# Side-chain replacements in a minibinder against thiamine phosphate synthase

The target was thiamine phosphate synthase from Weissella confusa.

Target sequence: MTFKAEQLASTLVIGSQYVDDVAGFVAQAVKAGVSMVILNEAQLTGVEKQNLAEYIRDVTRTADVAFMIADDVALAAAVGADGVYITAIVTK

Starting minibinder: VTVNSLNVLVAFPDPSEIPEMQVYASVDAEPGATVEITIEKEILSPARVVITVTAIVRDDKDELEVKKTLTFELDDNGELRLDVDLEVSN

Modelled complex:
Amino acid sequence: MTFKAEQLASTLVIGSQYVDDVAGFVAQAVKAGVSMVILNEAQLTGVEKQNLAEYIRDVTRTADVAFMIADDVALAAAVGADGVYITAIVTK
Amino acid sequence: VTVNSLNVLVAFPDPSEIPEMQVYASVDAEPGATVEITIEKEILSPARVVITVTAIVRDDKDELEVKKTLTFELDDNGELRLDVDLEVSN
């Protein structure tokens, strides 16, 4: 899927530190019509993180929803995500 | 002026073709602030791209510059790496 700027319009940021059932929450959000899902996973690592990312990629690809990985560029490449989302908090 | 974040999204249709990546940016700042964002992409080689995102955020009192420099590199094994640098100045 080729990323389109309109897909920035409604975005879900998700990860296992936010909800118990990430896969289920993503499925519901996709059904509700979000245009982009960002996986910001802080707890799972290795195979578990990759399995979750692959599941989300499959669900989002089927629904033509953009899928981004927060910061982890190697994982984004490995699972065929549409790109990465680079976060930084700036407070003055 | 208060700036909460400078967010950068990098879309790549093919992670092995990093010069083809597309860059989007946004700033989360206090209501009423004006924001000017500049995105520069420097293709050093097919395996090394530097993206500079500069946000100038102003209110009626002062100005804040927030700059994010993203260096994407394909290593000798073809693995994609990213280095991020953040600078904030008045």
């Amino acid at each position: 899927m080729t990323f389109k700027a309109e897909q920035l319009a409604s975005t879900l940021v998700i990860g296992s530190q936010y909800v118990d059932d990430v896969a289920g929450f993503v499925a519901q959000a996709v059904k509700a019509g979000v245009s982009m899902v960002i996986l910001n996973e802080a707890q799972l690592t290795g195979v578990e993180k990759q399995n979750l990312a692959e599941y989300i990629r499959d669900v989002t690809r089927t629904a033509d929803v953009a899928f981004m990985i927060a910061d982890d560029v190697a994982l984004a490449a490995a699972v065929g995500a549409d790109g990465v989302y680079i976060t930084a908090i700036v407070t003055k | 002026v208060t700036v909460n974040s400078l967010n950068v999204l990098v879309a790549f249709p093919d992670p092995s073709e990093i010069p083809e990546m597309q860059v989007y940016a946004s700033v989360d700042a206090e209501p009423g602030a004006t924001v000017e964002i500049t995105i520069e992409k420097e293709i050093l080689s097919p395996a090394r791209v530097v993206i500079t995102v500069t946000a100038i955020v102003r209110d009626d009192k002062d100005e804040l510059e927030v700059k994010k420099t993203l260096t994407f590199e394909l290593d000798d094994n073809g693995e994609l790496r990213l280095d991020v640098d953040l600078e904030v100045s008045n």

All structures and binding effects described here were computed, and none was measured.

## T2S

Binder T2, in a loop, had no stable contact with the target. T2S had no predicted effect on binding. Serine also stayed out of the interface, which probably explains the indifference. The starting design remained the current lead.

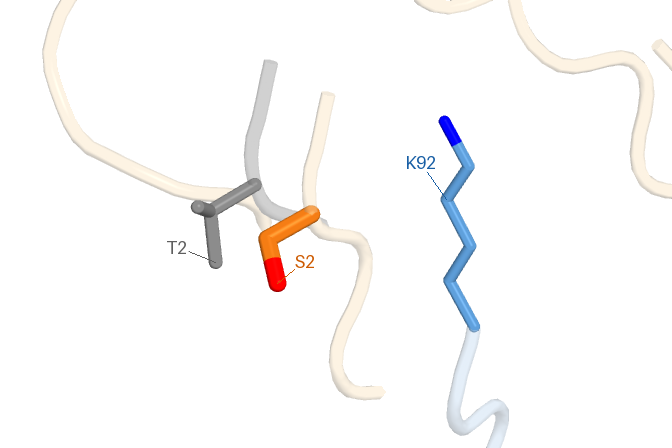
Binder T2S with target K92, showing the old side chain in gray, the new one in orange and target residues in blue. Here and below, any dashes link polar atoms that lie close in one sampled model; the discussion ignores those that don't recur across predictions.

## N7E+F72A

Binder N7, in strand 1, lay against target Y85 and hydrogen-bonded to it, while binder F72, in strand 5, rested on target V84. For the N7E+F72A variant, predicted affinity declined. E7 kept both interactions, but A72 no longer reached the target. Removing the aromatic ring may have cost hydrophobic packing, although the new charge could also have contributed. Neither replacement was kept.

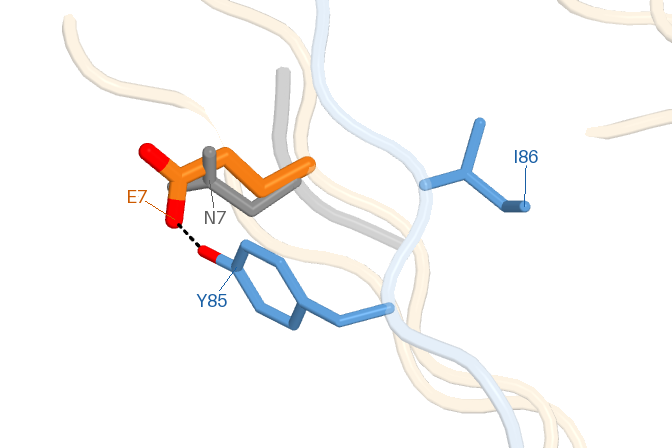
Binder N7E with target Y85 and I86.

## K68L

Binder K68, in strand 5, contacted target I86 and A88 and hydrogen-bonded to the I86 backbone. K68L pushed predicted binding upward, and this variant became the current lead.

L68 retained only the A88 contact, and binder V84 lost target I86, but strand 1 engaged more fully. Binder S5 met target I89, binder L6 formed a backbone hydrogen bond with target A88, and binder N7 hydrogen-bonded to target T87. Leucine probably suited this nonpolar surface better than a charged amine, letting the two strands pair more closely.

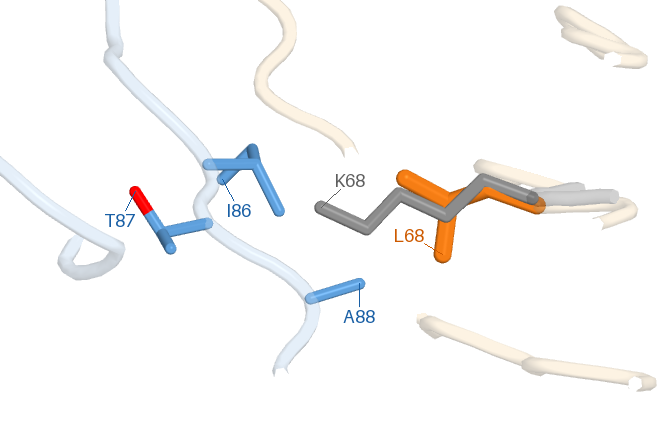
Binder K68L with target I86, T87 and A88.

## L6H+A11L

In strand 1, binder L6 shared a backbone hydrogen bond with target A88, and binder A11 grazed target M68, D82 and G83. The L6H+A11L variant was predicted to bind far more weakly than the current lead and was discarded.

H6 preserved the backbone bond and L11 settled against target M68, but the contacts of binder S5 with target I89 and binder F72 with target V84 disappeared. A polar ring at 6 or extra bulk at 11 may have distorted the strand pairing; the two effects could not be separated.

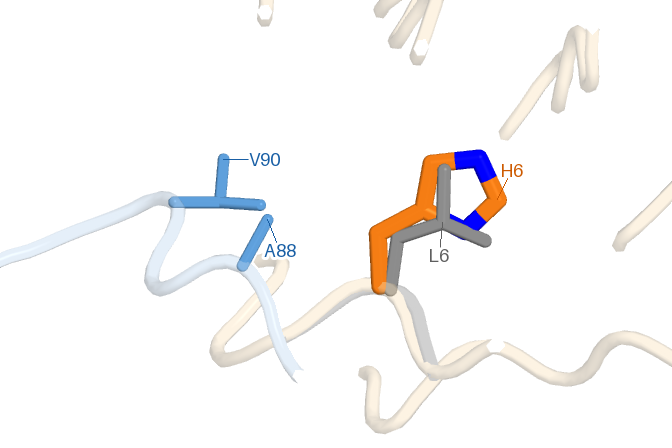
Binder L6H with target A88 and V90.

## T2K

Binder loop residue T2 only brushed target K92 in the current lead. When T2K was introduced, predicted binding held steady, and the lead was unchanged. Lysine remained just as peripheral. As with serine, the side chain seemed too far from the interface to matter.

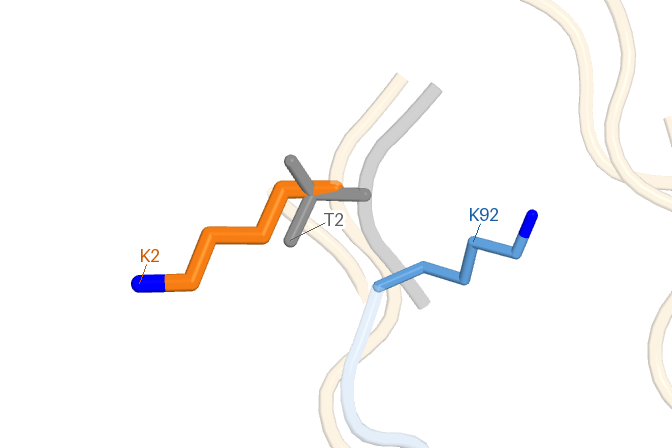
Binder T2K with target K92.

## L82K

Binder L82, in strand 6, lay against target V73 and I86. The L82K variant was computed to be inconsequential for binding and was not adopted.

K82 kept both contacts and added a salt bridge and a hydrogen bond to target D71, the latter through the D71 backbone. Binder F72 lost target V84. Lysine's aliphatic stem probably stood in for leucine, while the cost of stripping water from the charges may have offset the new bonds.

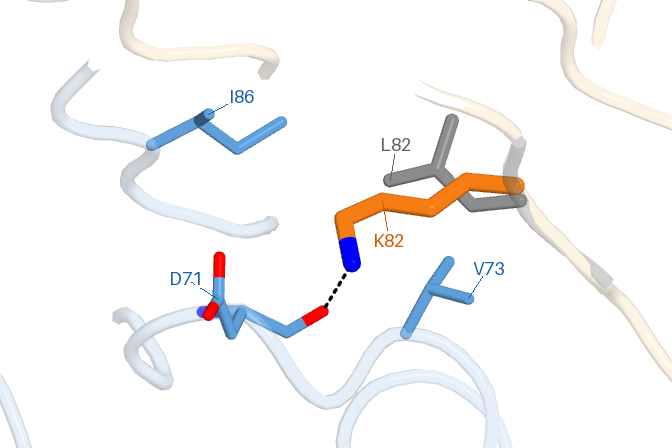
Binder L82K with target D71, V73 and I86.

## S5I+V8E

In strand 1, binder S5 touched target I89, and binder V8 made a backbone hydrogen bond with target I86. S5I+V8E was predicted to be strongly unfavorable, so the current lead stood.

E8 maintained the backbone bond, but I5 only skimmed target T87, A88 and I89, and binder V3 lost target V90. Glutamate favors strands less than valine does and may have put a charge in nonpolar surroundings. Isoleucine could also have disturbed the pairing, so neither could be singled out.

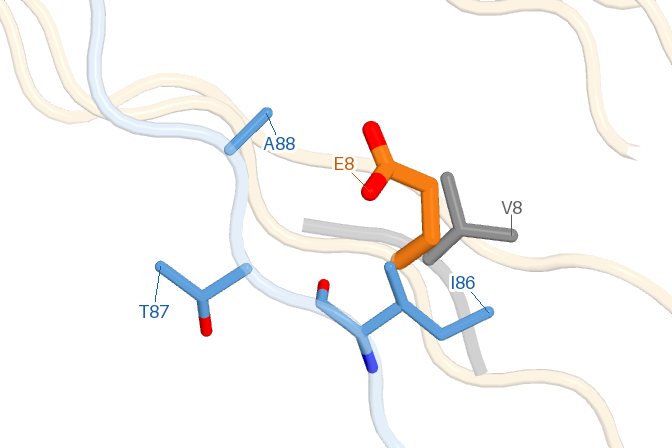
Binder V8E with target I86, T87 and A88.

## L9R

Binder L9, in strand 1, nestled among target F3, M36, M68 and Y85. For the L9R variant, modelled affinity declined, and leucine was retained. R9 reached only target M36 and Y85, while binder Y24 lost target F3 and binder F72 lost target V84. This methionine-rich, aromatic patch probably accommodated a charged group poorly.

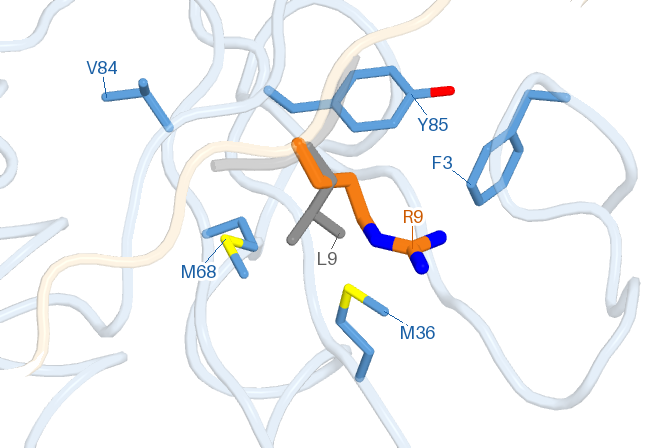
Binder L9R with target F3, M36, M68, V84 and Y85.

## L9Y

The same binder leucine, with its hydrophobic contacts to target F3, M36, M68 and Y85, was next replaced by tyrosine. L9Y left predicted binding about where it was, and the lead did not change.

Y9 gave up target F3 but kept the rest and extended to target L8 and I38. Since both tyrosine and arginine lost F3, their different outcomes suggested that the patch needed an uncharged, largely hydrophobic occupant more than that particular contact.

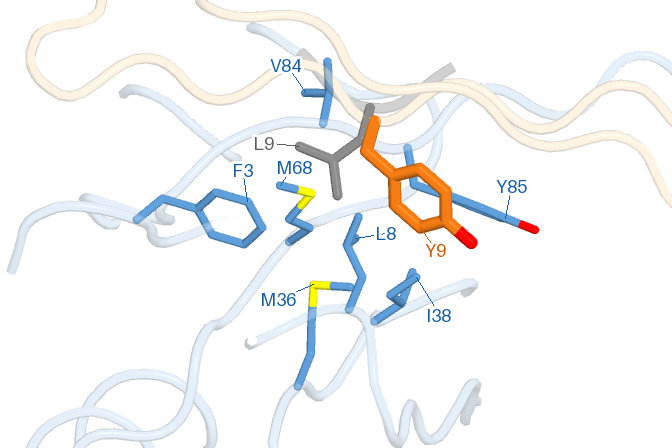
Binder L9Y with target F3, L8, M36, I38, M68, V84 and Y85.

## V10A+R81Y

Binder V10, in strand 1, made a backbone hydrogen bond with target V84, and binder R81, in strand 6, lay at the fringe of target V73. The V10A+R81Y variant was predicted to be as good a binder as the current lead and was not carried forward. A10 kept the bond and Y81 remained marginal, suggesting that neither original side chain contributed much.

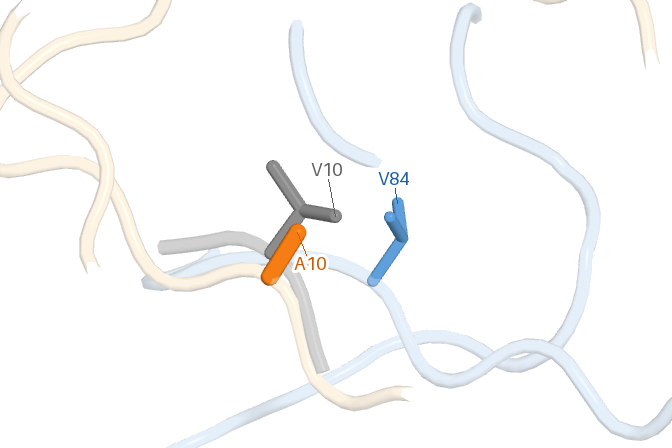
Binder V10A with target V84.

## P13D+P15Y

In the loop after strand 1, binder P13 had no persistent target contact, and binder P15 rested on target A77. When P13D+P15Y was introduced, predicted binding improved, making this variant the current lead.

D13 contacted and hydrogen-bonded to target T2. Y15 covered target A76, A77 and A81 and hydrogen-bonded to the backbone at A81 and G83. Binder Q22 also gained a hydrogen bond to the target F3 backbone, although binder F12 and F72 lost some packing. The small alanines probably left room for an aromatic ring whose hydroxyl could reach the backbone, but this variant did not separate the two replacements.

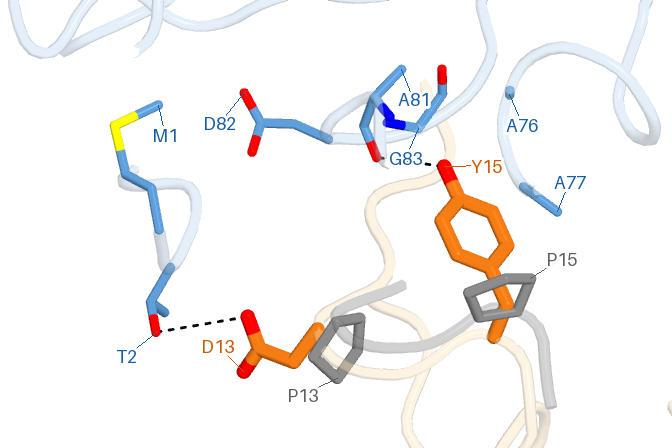
Binder P13D+P15Y with target M1, T2, A76, A77, A81, D82 and G83.

## N7R

Binder N7, in strand 1, now lay against target Y85 and hydrogen-bonded to target T87. The predicted verdict on the N7R variant was neutral, and asparagine stayed. R7 leaned on both residues without the hydrogen bond, suggesting that the bond was dispensable or that the longer side chain compensated for it.

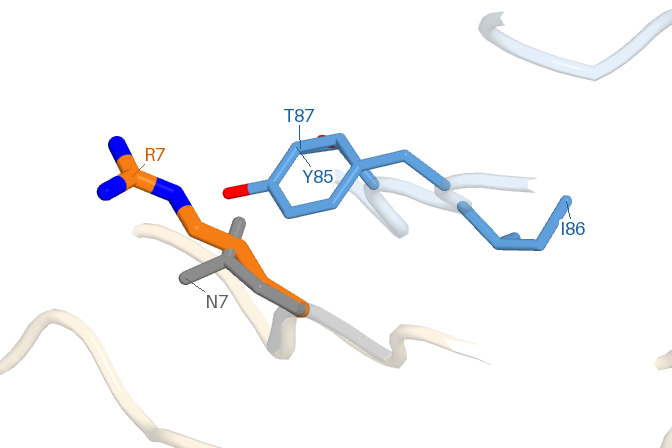
Binder N7R with target Y85, I86 and T87.

## S5N

Binder S5, in strand 1, sat against target I89. S5N had no appreciable effect on computed binding and was not kept. N5 contacted target T87 instead, and the hydrogen bond from binder Q22 to target F3 disappeared. Either small polar residue appeared adequate here.

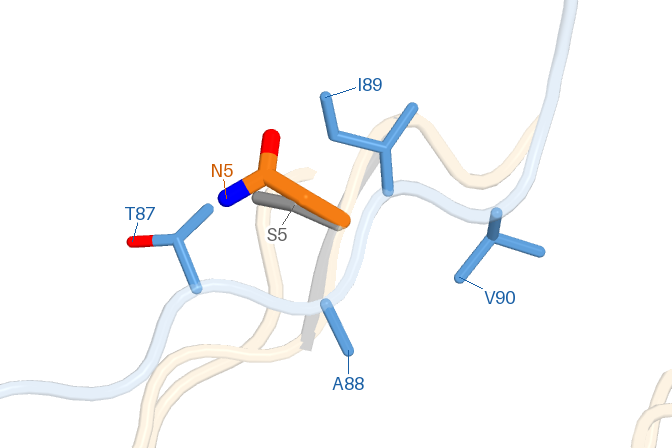
Binder S5N with target T87, A88, I89 and V90.

## L80F+L82Y

In strand 6, binder L80 and L82 both contacted target V73, and L82 also reached target I86. For the L80F+L82Y variant, predicted affinity declined, so both leucines were retained.

The rings preserved those contacts, and Y82 added packing and a hydrogen bond to the backbone of target D71. Binder F12 and F72 gained contacts, whereas binder D13 lost target T2. These changes did not clearly explain the decline, though the paired rings may have crowded the helix bearing target V73.

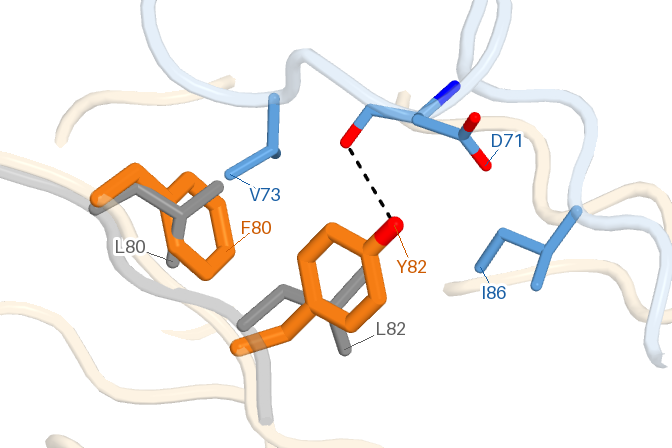
Binder L80F+L82Y with target D71, V73 and I86.

## F72V

Binder F72, in strand 5, by now only grazed target V73. F72V moved predicted binding neither up nor down, and the current lead stood. V72 made no lasting target contact, and binder Y24 and L70 lost target L8 and I86, respectively. Unlike in the starting design used for N7E+F72A, the ring was already detached from target V84, which may have made it expendable.

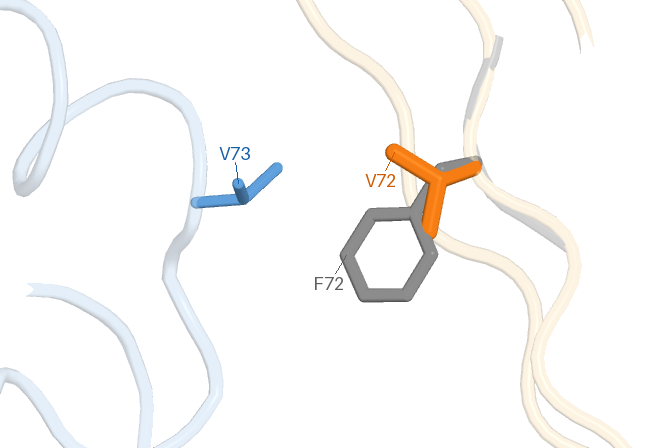
Binder F72V with target V73.

## V10I+D13P

Binder V10, in strand 1, shared a backbone hydrogen bond with target V84, while binder loop residue D13 hydrogen-bonded to target T2. The V10I+D13P variant was predicted to bind about as well as the current lead and was not adopted.

I10 kept its bond and added side-chain contact with target V84. P13 lost target T2, while binder Y15 gained a hydrogen bond to the target A76 backbone. Tolerance of the restored proline hinted that Y15 supplied most of the earlier gain, although I10 could have masked a loss.

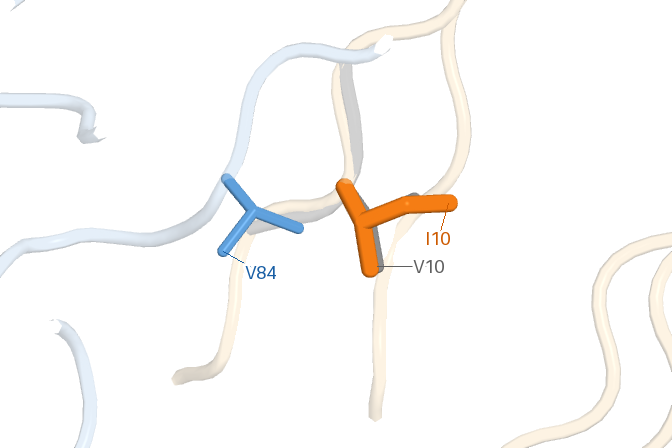
Binder V10I with target V84.

## Final design

The best design carried P13D+P15Y+K68L. It was predicted to bind far better than the starting design, with a confidently modelled interface.

Final minibinder: VTVNSLNVLVAFDDYSEIPEMQVYASVDAEPGATVEITIEKEILSPARVVITVTAIVRDDKDELEVKLTLTFELDDNGELRLDVDLEVSN

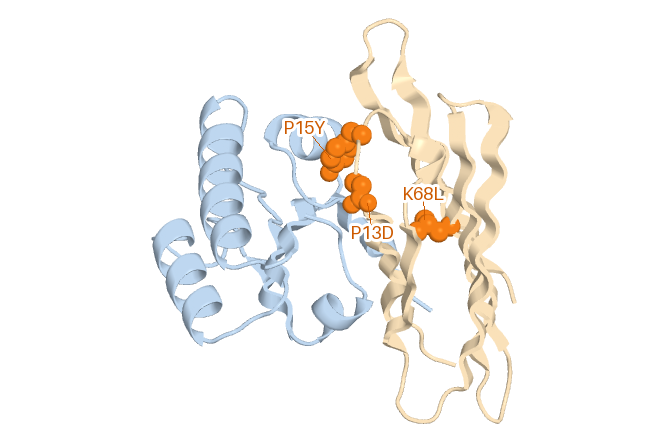
The final complex, with the target in pale blue, the binder in pale orange and the side chains that differ from the start as orange spheres.

## What the predictions favored

The predictions favored an extended strand pairing, with binder N4, L6, V8, V10 and F12 backbone-bonded to target V90, A88, I86, V84 and D82, respectively. Hydrophobic side chains supported it: leucine or tyrosine at binder 9 against target M36, M68 and Y85, binder Y24 against target F3, A5 and L8, and leucine rather than lysine at binder 68 beside target A88. Tyrosine at binder 15, introduced with D13, suited the alanine-rich surface around target A77. Binder 2 tolerated both replacements tried, position 5 accepted asparagine, position 7 arginine and position 82 lysine.

The predictions argued against arginine at binder 9 and against N7E+F72A and L80F+L82Y, and most strongly against the strand 1 pairs L6H+A11L and S5I+V8E. Added hydrogen bonds or salt bridges did not by themselves ensure better predicted binding.